# Reading a minibinder interface on Eggerthella lenta fucose isomerase

The starting design is a 77-residue minibinder that lays its third strand alongside an exposed strand of the target, fucose isomerase from Eggerthella lenta. All structures and binding effects described here come from computation, with nothing measured at the bench.

Target sequence: MLLGIPGILSGDLLKVLSDMGHGDEVAIVDANFPAERRARRLVRDMGSSSVDMLAAVLGVMPLDHLGGAPARLMAVAEGDDCPEPTVWGLYSRCLDAAGCREEQFEMLDRDAFYEAAEGAYAVVQTGETALYGNIILRKGVVRR

Starting binder: DDDDAAYLADLYRRLDDFLRRLRREYRNLRYEAYVRGDDIYLKVYYARGRYYYFRLPRRHRDALERLFRRHGIYLRR

Backbone model:
């Protein structure tokens, strides 16, 4: 535990976030995501929700706004009965708090999302059980 | 108040700029816009199953609806 750093951010995760360069991505994924097979680097925290993890990460990692939306979500499949996932509203509020109010998300179909997650610098797997409870973030420039 | 007016002006400019940029990149954009609770949601589809998703403040509906109409976007109830 460190002063000024959320306890949810383990030493392993802090190292990952610090080592990421401008434009590198981190995927925060649900409990069912095939993270072991797809991740280049994997951090697990199965006791945390994706929303709590997102809020903590945004407390220490700036977002890249230059390429459009700083975050990417998996779109609800066209034939899926799932109404718009409530977890997306929670993600939106986290981005609001981090200063990214309106141009927040790019939605990717399932295959594009998996491809993006495979290309991410790291995957953080959480205990999230909500459907479509996954989000990819693009790291911005730390300004001094 | 003055802070909210500055927020709206900045939001309007950023969203307008973004929508103009998308129209330059893609020839066939599709839009969905609707109110839910205290928010206005805007989806801008640039390919099948791929879209940008915005959550906008309902309190600024009049201004946002004017911006939407400028871009051919119709806000549903």
């Amino acid at each position: 535990m460190l002063l000024g750093i959320p306890g949810i951010l383990s030493g392993d995760l802090l190292k990952v976030l610090s080592d990421m360069g401008h434009g590198d991505e981190v995927a925060i994924v649900d409990a069912n995501f095939p993270a072991e097979r797809r991740a280049r680097r994997l951090v697990r925290d199965m006791g945390s929700s994706s929303v709590d993890m997102l809020a903590a990460v945004l407390g220490v990692m700036p977002l890249d706004h230059l390429g459009g939306a700083p975050a990417r979500l998996m779109a609800v499949a066209e034939g899926d009965d799932c109404p718009e996932p409530t977890v997306w509203g929670l993600y939106s509020r986290c981005l609001d708090a981090a200063g990214c109010r309106e141009e927040q998300f790019e939605m990717l179909d399932r295959d594009a999302f998996y491809e993006a997650a495979e290309g991410a610098y790291a995957v953080v797997q959480t205990g999230e059980t909500a459907l479509y409870g996954n989000i990819i973030l693009r790291k911005g420039v730390v300004r001094r | 108040d003055d802070d909210d007016a500055a927020y709206l002006a900045d939001l309007y400019r950023r969203l307008d700029d973004f929508l103009r940029r998308l129209r330059r990149e893609y020839r066939n954009l599709r839009y969905e816009a609707y109110v839910r609770g205290d928010d206005i949601y805007l989806k801008v589809y640039y390919a099948r199953g791929r879209y940008y998703y915005f959550r906008l403040p309902r309190r600024h509906r009049d201004a946002l609806e004017r911006l939407f109409r400028r871009h051919g976007i119709y806000l549903r109830r």

The binder's Tyr51 and Tyr53 form backbone hydrogen bonds with the target's Met107 and Phe105. Around this pairing, binder arginines meet acidic target residues: Arg14 with Glu102, Arg36 with Glu84, Arg48 with Glu78, Arg50 with Asp109 and Arg55 with Asp96. Each mutant is compared with the current lead, initially this design.

## 1. R36Q and L56A

This pair leaves predicted binding essentially unchanged. Gln36, in the binder's first strand, gives up the salt bridge to target Glu84, while Ala56 in the third strand loses leucine's packing against target Glu102. Binder Tyr53 also loses contact with target Trp88. These contacts seem dispensable here, but neither substitution is kept.

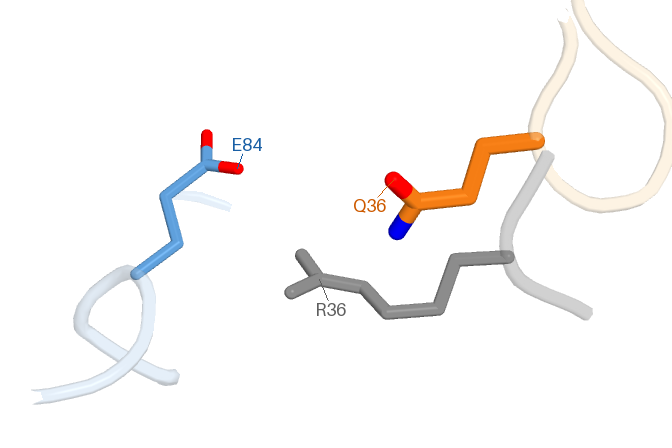
R36Q near target Glu84, with the old side chain gray, the new one orange and target residues blue. Only one of the repeated predictions is pictured each time, with dashes for its possible hydrogen bonds; some don't hold up in repeat predictions, and the text doesn't count them.

## 2. G49N and F54Y

The result is a large predicted gain, and this mutant becomes the current lead. Position 49 lies in the loop before the binder's third strand, where glycine offered only a backbone hydrogen bond to target Asp109. Asparagine keeps that bond, hydrogen-bonds to the backbone of target Val76 and rests against Glu78.

On the strand, Tyr54 retains phenylalanine's packing on target Glu103, adds a hydrogen bond to it and reaches Glu102. Both substitutions add polar contacts, so this mutant alone cannot apportion the credit.

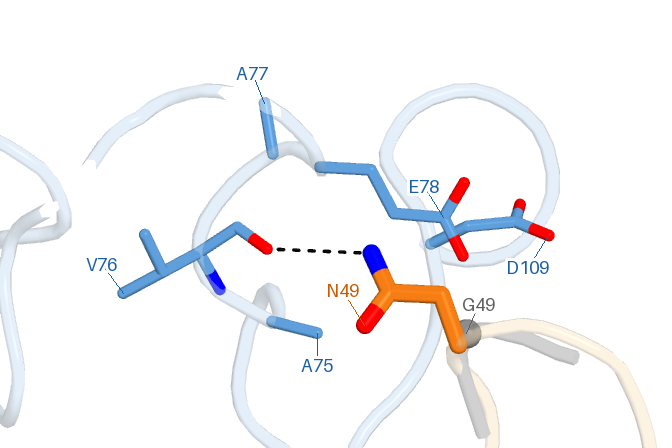
G49N beside target Ala75, Val76, Ala77, Glu78 and Asp109.

## 3. R48F and N49A

Together these cause a large predicted loss. Phe48 cannot replace arginine's salt bridge and only grazes target Glu78. Ala49 has no amide to bond with target Val76, and the backbone bond to Asp109 disappears too. Nonpolar side chains seem poorly suited to this loop, though their separate effects are unknown.

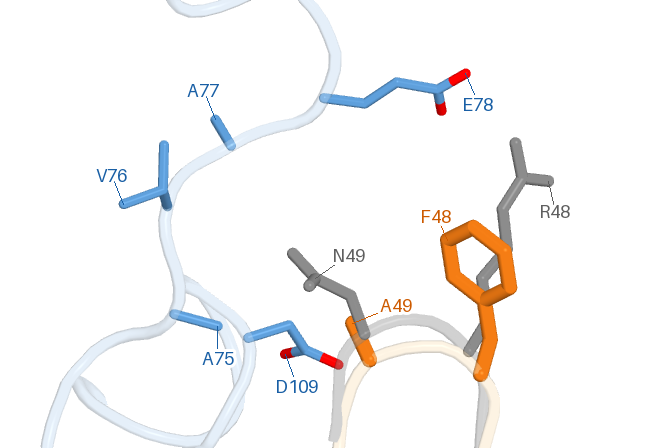
N49A and R48F with target Ala75, Val76, Ala77, Glu78 and Asp109.

## 4. L19F and N49G

A predicted loss follows. Position 19, in the binder's first helix, has no lasting target contact with either side chain. Gly49 keeps the backbone bond to target Asp109 but surrenders the Val76 and Glu78 contacts, and neighboring Arg48 stops packing on Glu78. Removing asparagine is the likelier cause, although Phe19 could affect the fold.

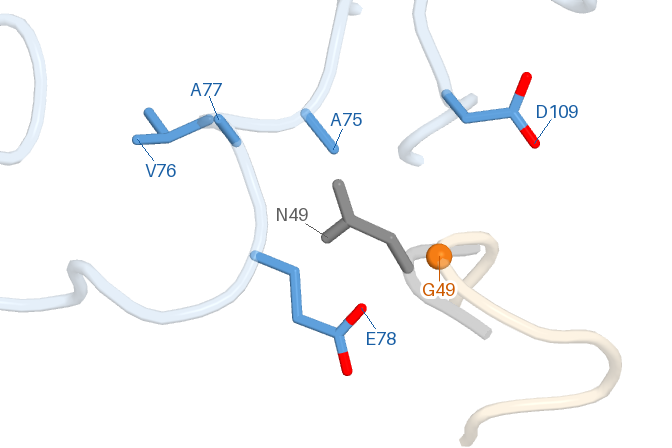
N49G next to target Ala75, Val76, Ala77, Glu78 and Asp109.

## 5. F18R, Y46W, Y54V and L56R

The predicted loss is large, and the binder has no reliable placement. In the current lead, Tyr46 on the second strand hydrogen-bonds to target Glu106, Tyr54 engages Glu102 and Glu103, Leu56 touches Glu102, and helical Phe18 brushes Glu103. Tryptophan and valine remove the tyrosine hydroxyls, while the arginines put charge at hydrophobic positions. Any of these could contribute.

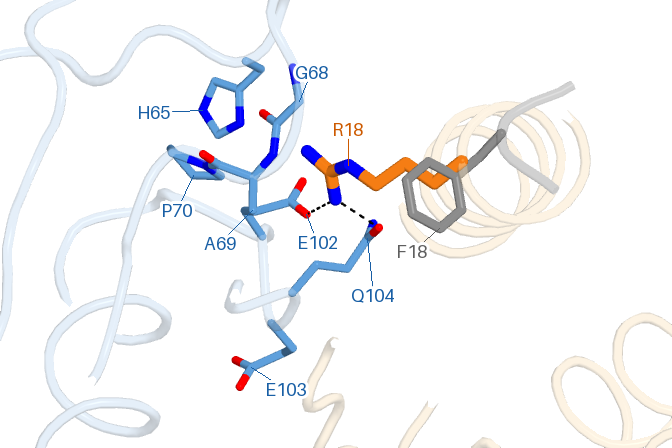
F18R among target His65, Gly68, Ala69, Pro70, Glu102, Glu103 and Gln104.

## 6. D4E

Predicted binding holds level, and the current lead stays. Near the start of the binder's first helix, neither aspartate nor the longer glutamate makes a persistent target contact.

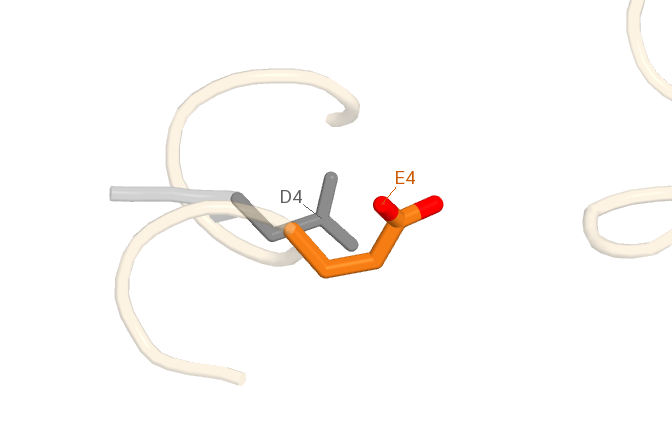
D4E, with no target residue near enough to draw.

## 7. Y7N and Y51P

These bring a large predicted loss, with no dependable model of the complex. Tyr7, in the first helix, had packed against and hydrogen-bonded to target Glu102, which the shorter asparagine may not reach. Tyr51 had paired with the backbone of target Met107. Proline lacks a backbone NH and fits strands poorly, so disrupted pairing is plausible, though not isolated.

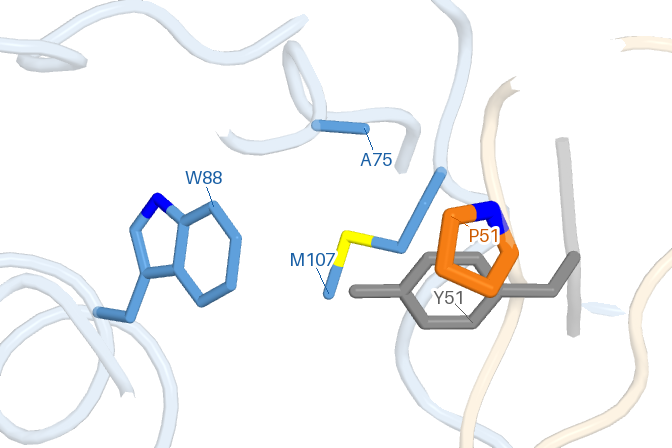
Y51P overlaid on the current lead's pose, near target Ala75, Trp88 and Met107.

## 8. F18Y, Y46M, R50S and R55E

This combination produces a large predicted loss and leaves the binding geometry uncertain. On the third strand, Arg50 and Arg55 had formed salt bridges with target Asp109 and Asp96. Serine removes one charge, and glutamate reverses the other, probably inviting repulsion. Met46 also lacks the hydroxyl that suited target Glu106, while Tyr18 adds one at the interface's edge.

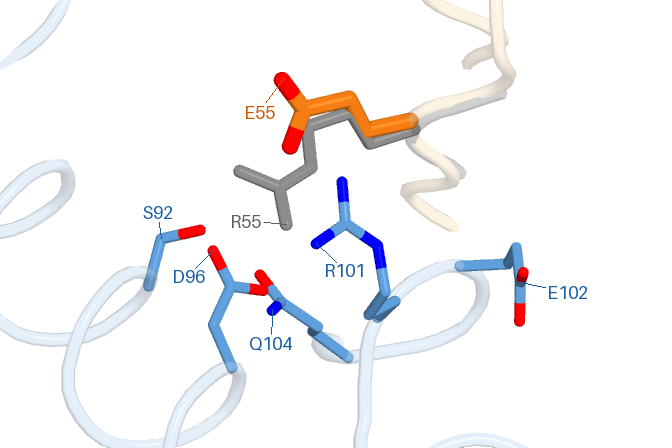
R55E superimposed on the current lead's pose, with target Ser92, Asp96, Arg101, Glu102 and Gln104.

## 9. Y54F

Reverting this position makes no appreciable predicted difference. Phe54 still packs on target Glu103, but loses the hydrogen bond and the Glu102 contact. The hydroxyl therefore appears optional, which points to Asn49 as the source of mutant 2's gain. The current lead retains Tyr54.

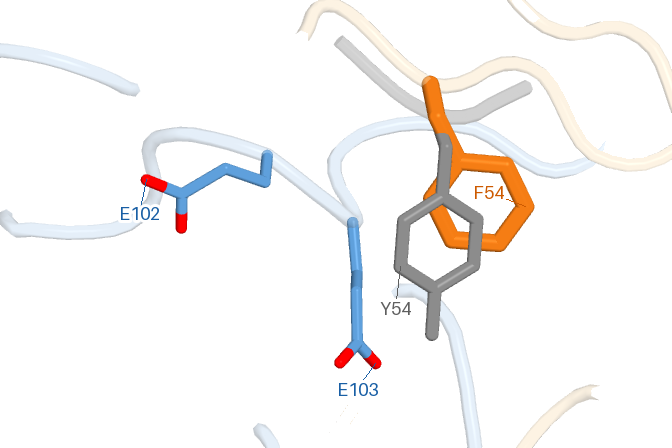
Y54F beside target Glu102 and Glu103.

## 10. D17R, P57E, D62R and A63F

This set yields a predicted gain, and all four substitutions are carried forward. At the end of the third strand, Glu57 forms a salt bridge with target Arg101, where proline had no lasting contact. The other three sit in the binder's helices without steadily touching the target.

Elsewhere, binder Arg21 gains a salt bridge to target Glu103 and Tyr54 a hydrogen bond to Glu102, while Tyr7 and Leu11 let go of Glu102. Glu57 is an appealing explanation, but the added arginines might also help against this acidic surface.

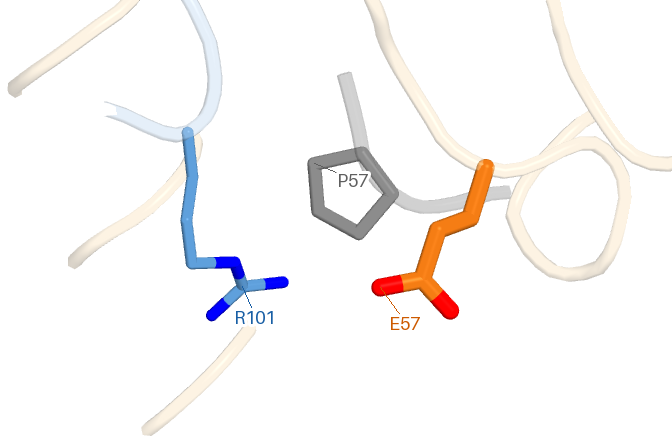
P57E and target Arg101.

## 11. R14L, R21K, Y46L and R48H

Here the predicted loss is large, and no trustworthy pose emerges. The binder's Arg14, Arg21 and Arg48 had paired with target Glu102, Glu103 and Glu78, respectively. Leucine is uncharged, histidine mostly neutral, and lysine positive but differently shaped. Leu46 also cannot reproduce tyrosine's hydrogen bond to target Glu106. Weaker complementarity to these glutamates is a reasonable collective explanation.

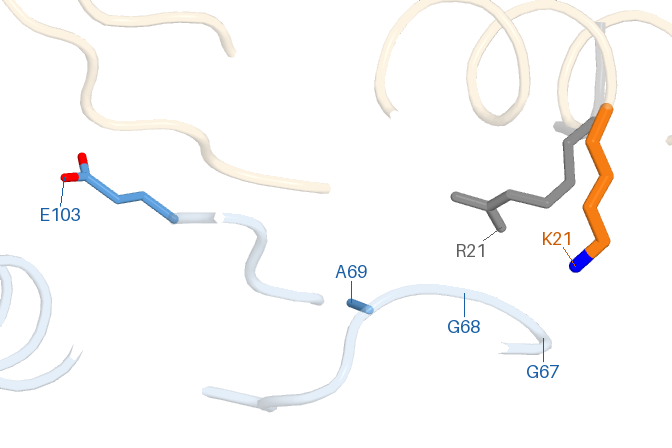
R21K near target Gly67, Gly68, Ala69 and Glu103.

## 12. R14K, N49W, Y52K and Y53L

A large predicted loss results, without a credible docked arrangement. Trp49 puts a bulky ring where asparagine bonded to target Val76. Lys52 replaces the ring lying on target Ala69 and Glu106, and Leu53 cannot supply tyrosine's hydrogen bond to Glu84. Lys14 preserves the charge facing target Glu102, though perhaps not the geometry. No single culprit can be identified.

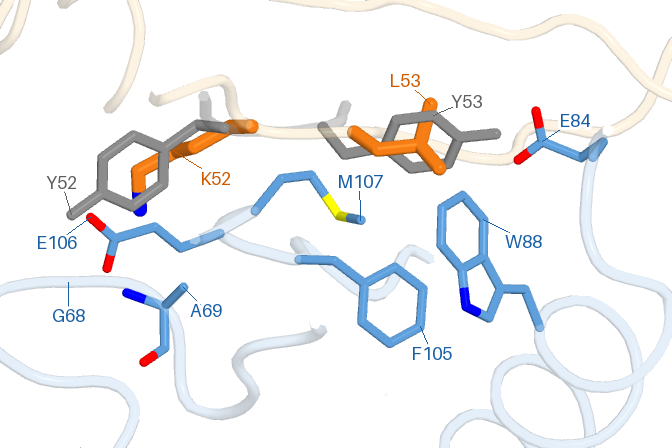
Y53L and Y52K with target Gly68, Ala69, Glu84, Trp88, Phe105, Glu106 and Met107.

## 13. Y53R

This substitution gives a predicted gain and becomes the current lead. In the middle of the paired strand, arginine replaces tyrosine's hydrogen bond to target Glu84 with a salt bridge. It loses packing on Phe105 but keeps the backbone bond there, and its long side chain still lies against Met107.

Nearby contacts shift: binder Tyr7 and Leu56 engage target Glu102, while Phe18 and Arg21 release Glu103. The charge pairing with Glu84 probably outweighs the lost aromatic packing.

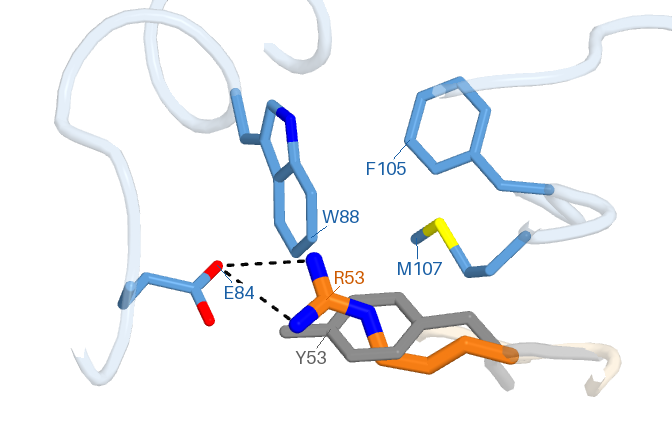
Y53R among target Glu84, Trp88, Phe105 and Met107.

## 14. D4E and R53Y

The pair registers a predicted loss. Tyr53 recovers packing on target Phe105 but trades the Glu84 salt bridge for a hydrogen bond, consistent with mutant 13. In the current lead, binder Asp4 forms a salt bridge with target Arg101 that Glu4 does not maintain, so D4E may be less harmless than before.

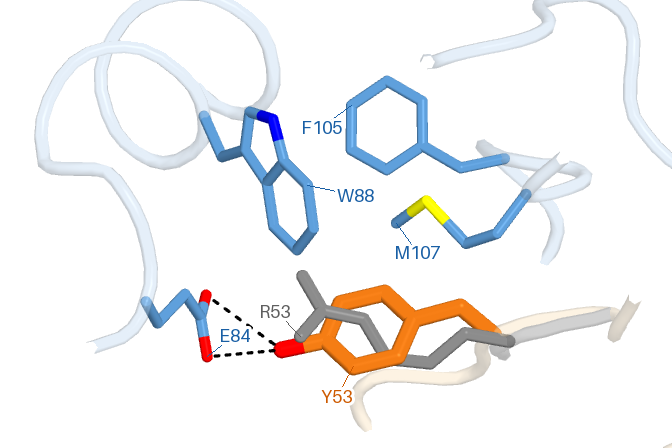
R53Y beside target Glu84, Trp88, Phe105 and Met107.

## 15. K43Y, N49G, Y54F and E57P

These add up to a large predicted loss. Gly49 regains a backbone bond to target Asp109 but loses Val76 and Glu78, and Pro57 abandons the Arg101 salt bridge. Phe54 keeps contact with target Gln104 but not Glu102, while position 43 on the second strand stays clear of the target.

Binder Arg36 also loses its salt bridge, and Arg48 and Arg50 lose packing. Weakening both ends of the third strand may explain the size of the drop.

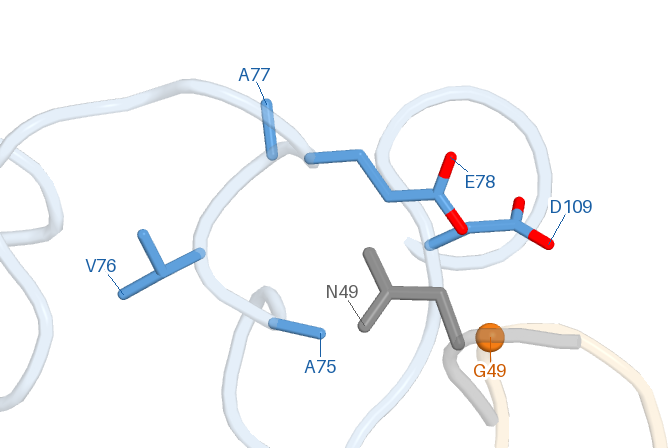
N49G with target Ala75, Val76, Ala77, Glu78 and Asp109.

## 16. F18H and N49I

The outcome is a large predicted loss, with the binder's position unresolved. Phe18 had packed against target Gln104, and histidine is smaller and more polar. Branched, nonpolar Ile49 cannot make asparagine's side-chain hydrogen bond to target Val76. This fits the other replacements of Asn49, although each came with additional substitutions.

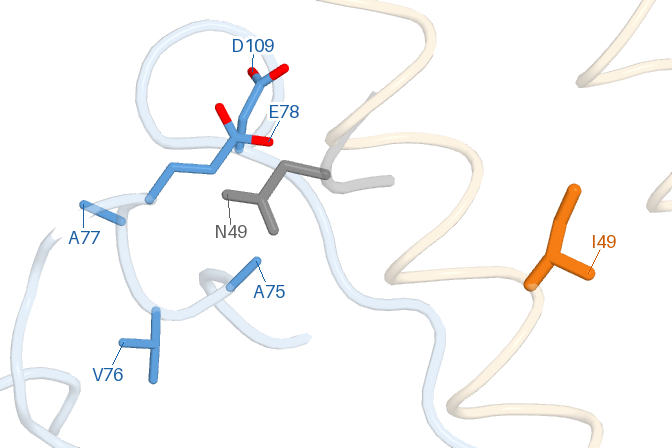
N49I placed on the current lead's pose, near target Ala75, Val76, Ala77, Glu78 and Asp109.

## 17. R48P and R53Y

This mutant shows a large predicted loss. Pro48 loses both the salt bridge and the packing with target Glu78, and may distort the loop. Tyr53 again offers target Glu84 a hydrogen bond in place of a charge partner. The drop exceeds that of mutant 14, which shares R53Y, suggesting a cost specific to Pro48.

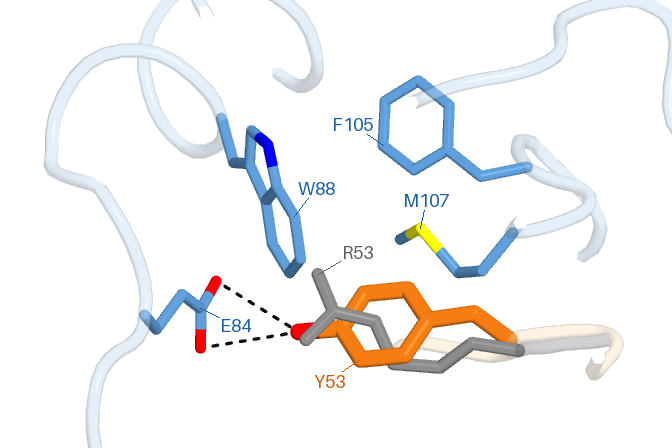
R53Y next to target Glu84, Trp88, Phe105 and Met107.

## What this target wants from a binder

The best design overall is mutant 13, carrying D17R, G49N, Y53R, F54Y, P57E, D62R and A63F. It has a confidently modelled interface and a large predicted gain over the start.

Final binder: DDDDAAYLADLYRRLDRFLRRLRREYRNLRYEAYVRGDDIYLKVYYARNRYYRYRLERRHRRFLERLFRRHGIYLRR

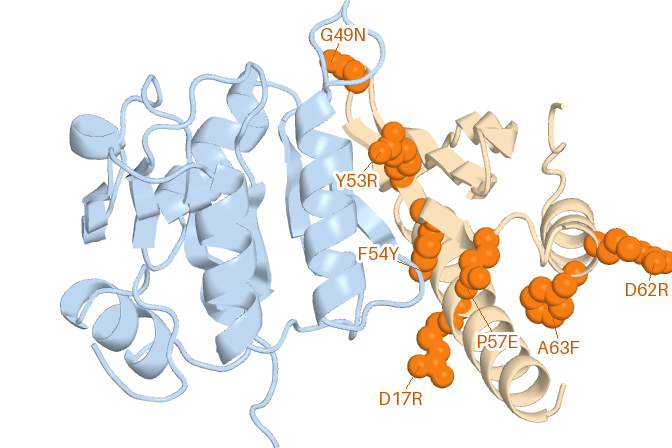
The final complex, with the target pale blue, the binder pale orange and side chains that differ from the start as orange spheres.

The predictions favor a binder strand paired with target Phe105 and Met107 through positions 53 and 51. The clearest side-chain preferences are asparagine at 49, bonding to the target's Val76 backbone, and arginine at 53, reaching Glu84 while lying against Met107.

With less direct support, they favor arginines at binder positions 14, 48, 50 and 55, facing target Glu102, Glu78, Asp109 and Asp96. The same goes for tyrosines at 46 and 52 around target Glu106, and for acidic residues at 4 and 57 near target Arg101. Position 54 accepts either phenylalanine or tyrosine.

The predictions disfavor proline at 48 or 51, glycine or hydrophobic side chains at 49, and removing or reversing the positive charges along the pairing strand. These cautions rest largely on combined substitutions, so they describe patterns more firmly than individual effects.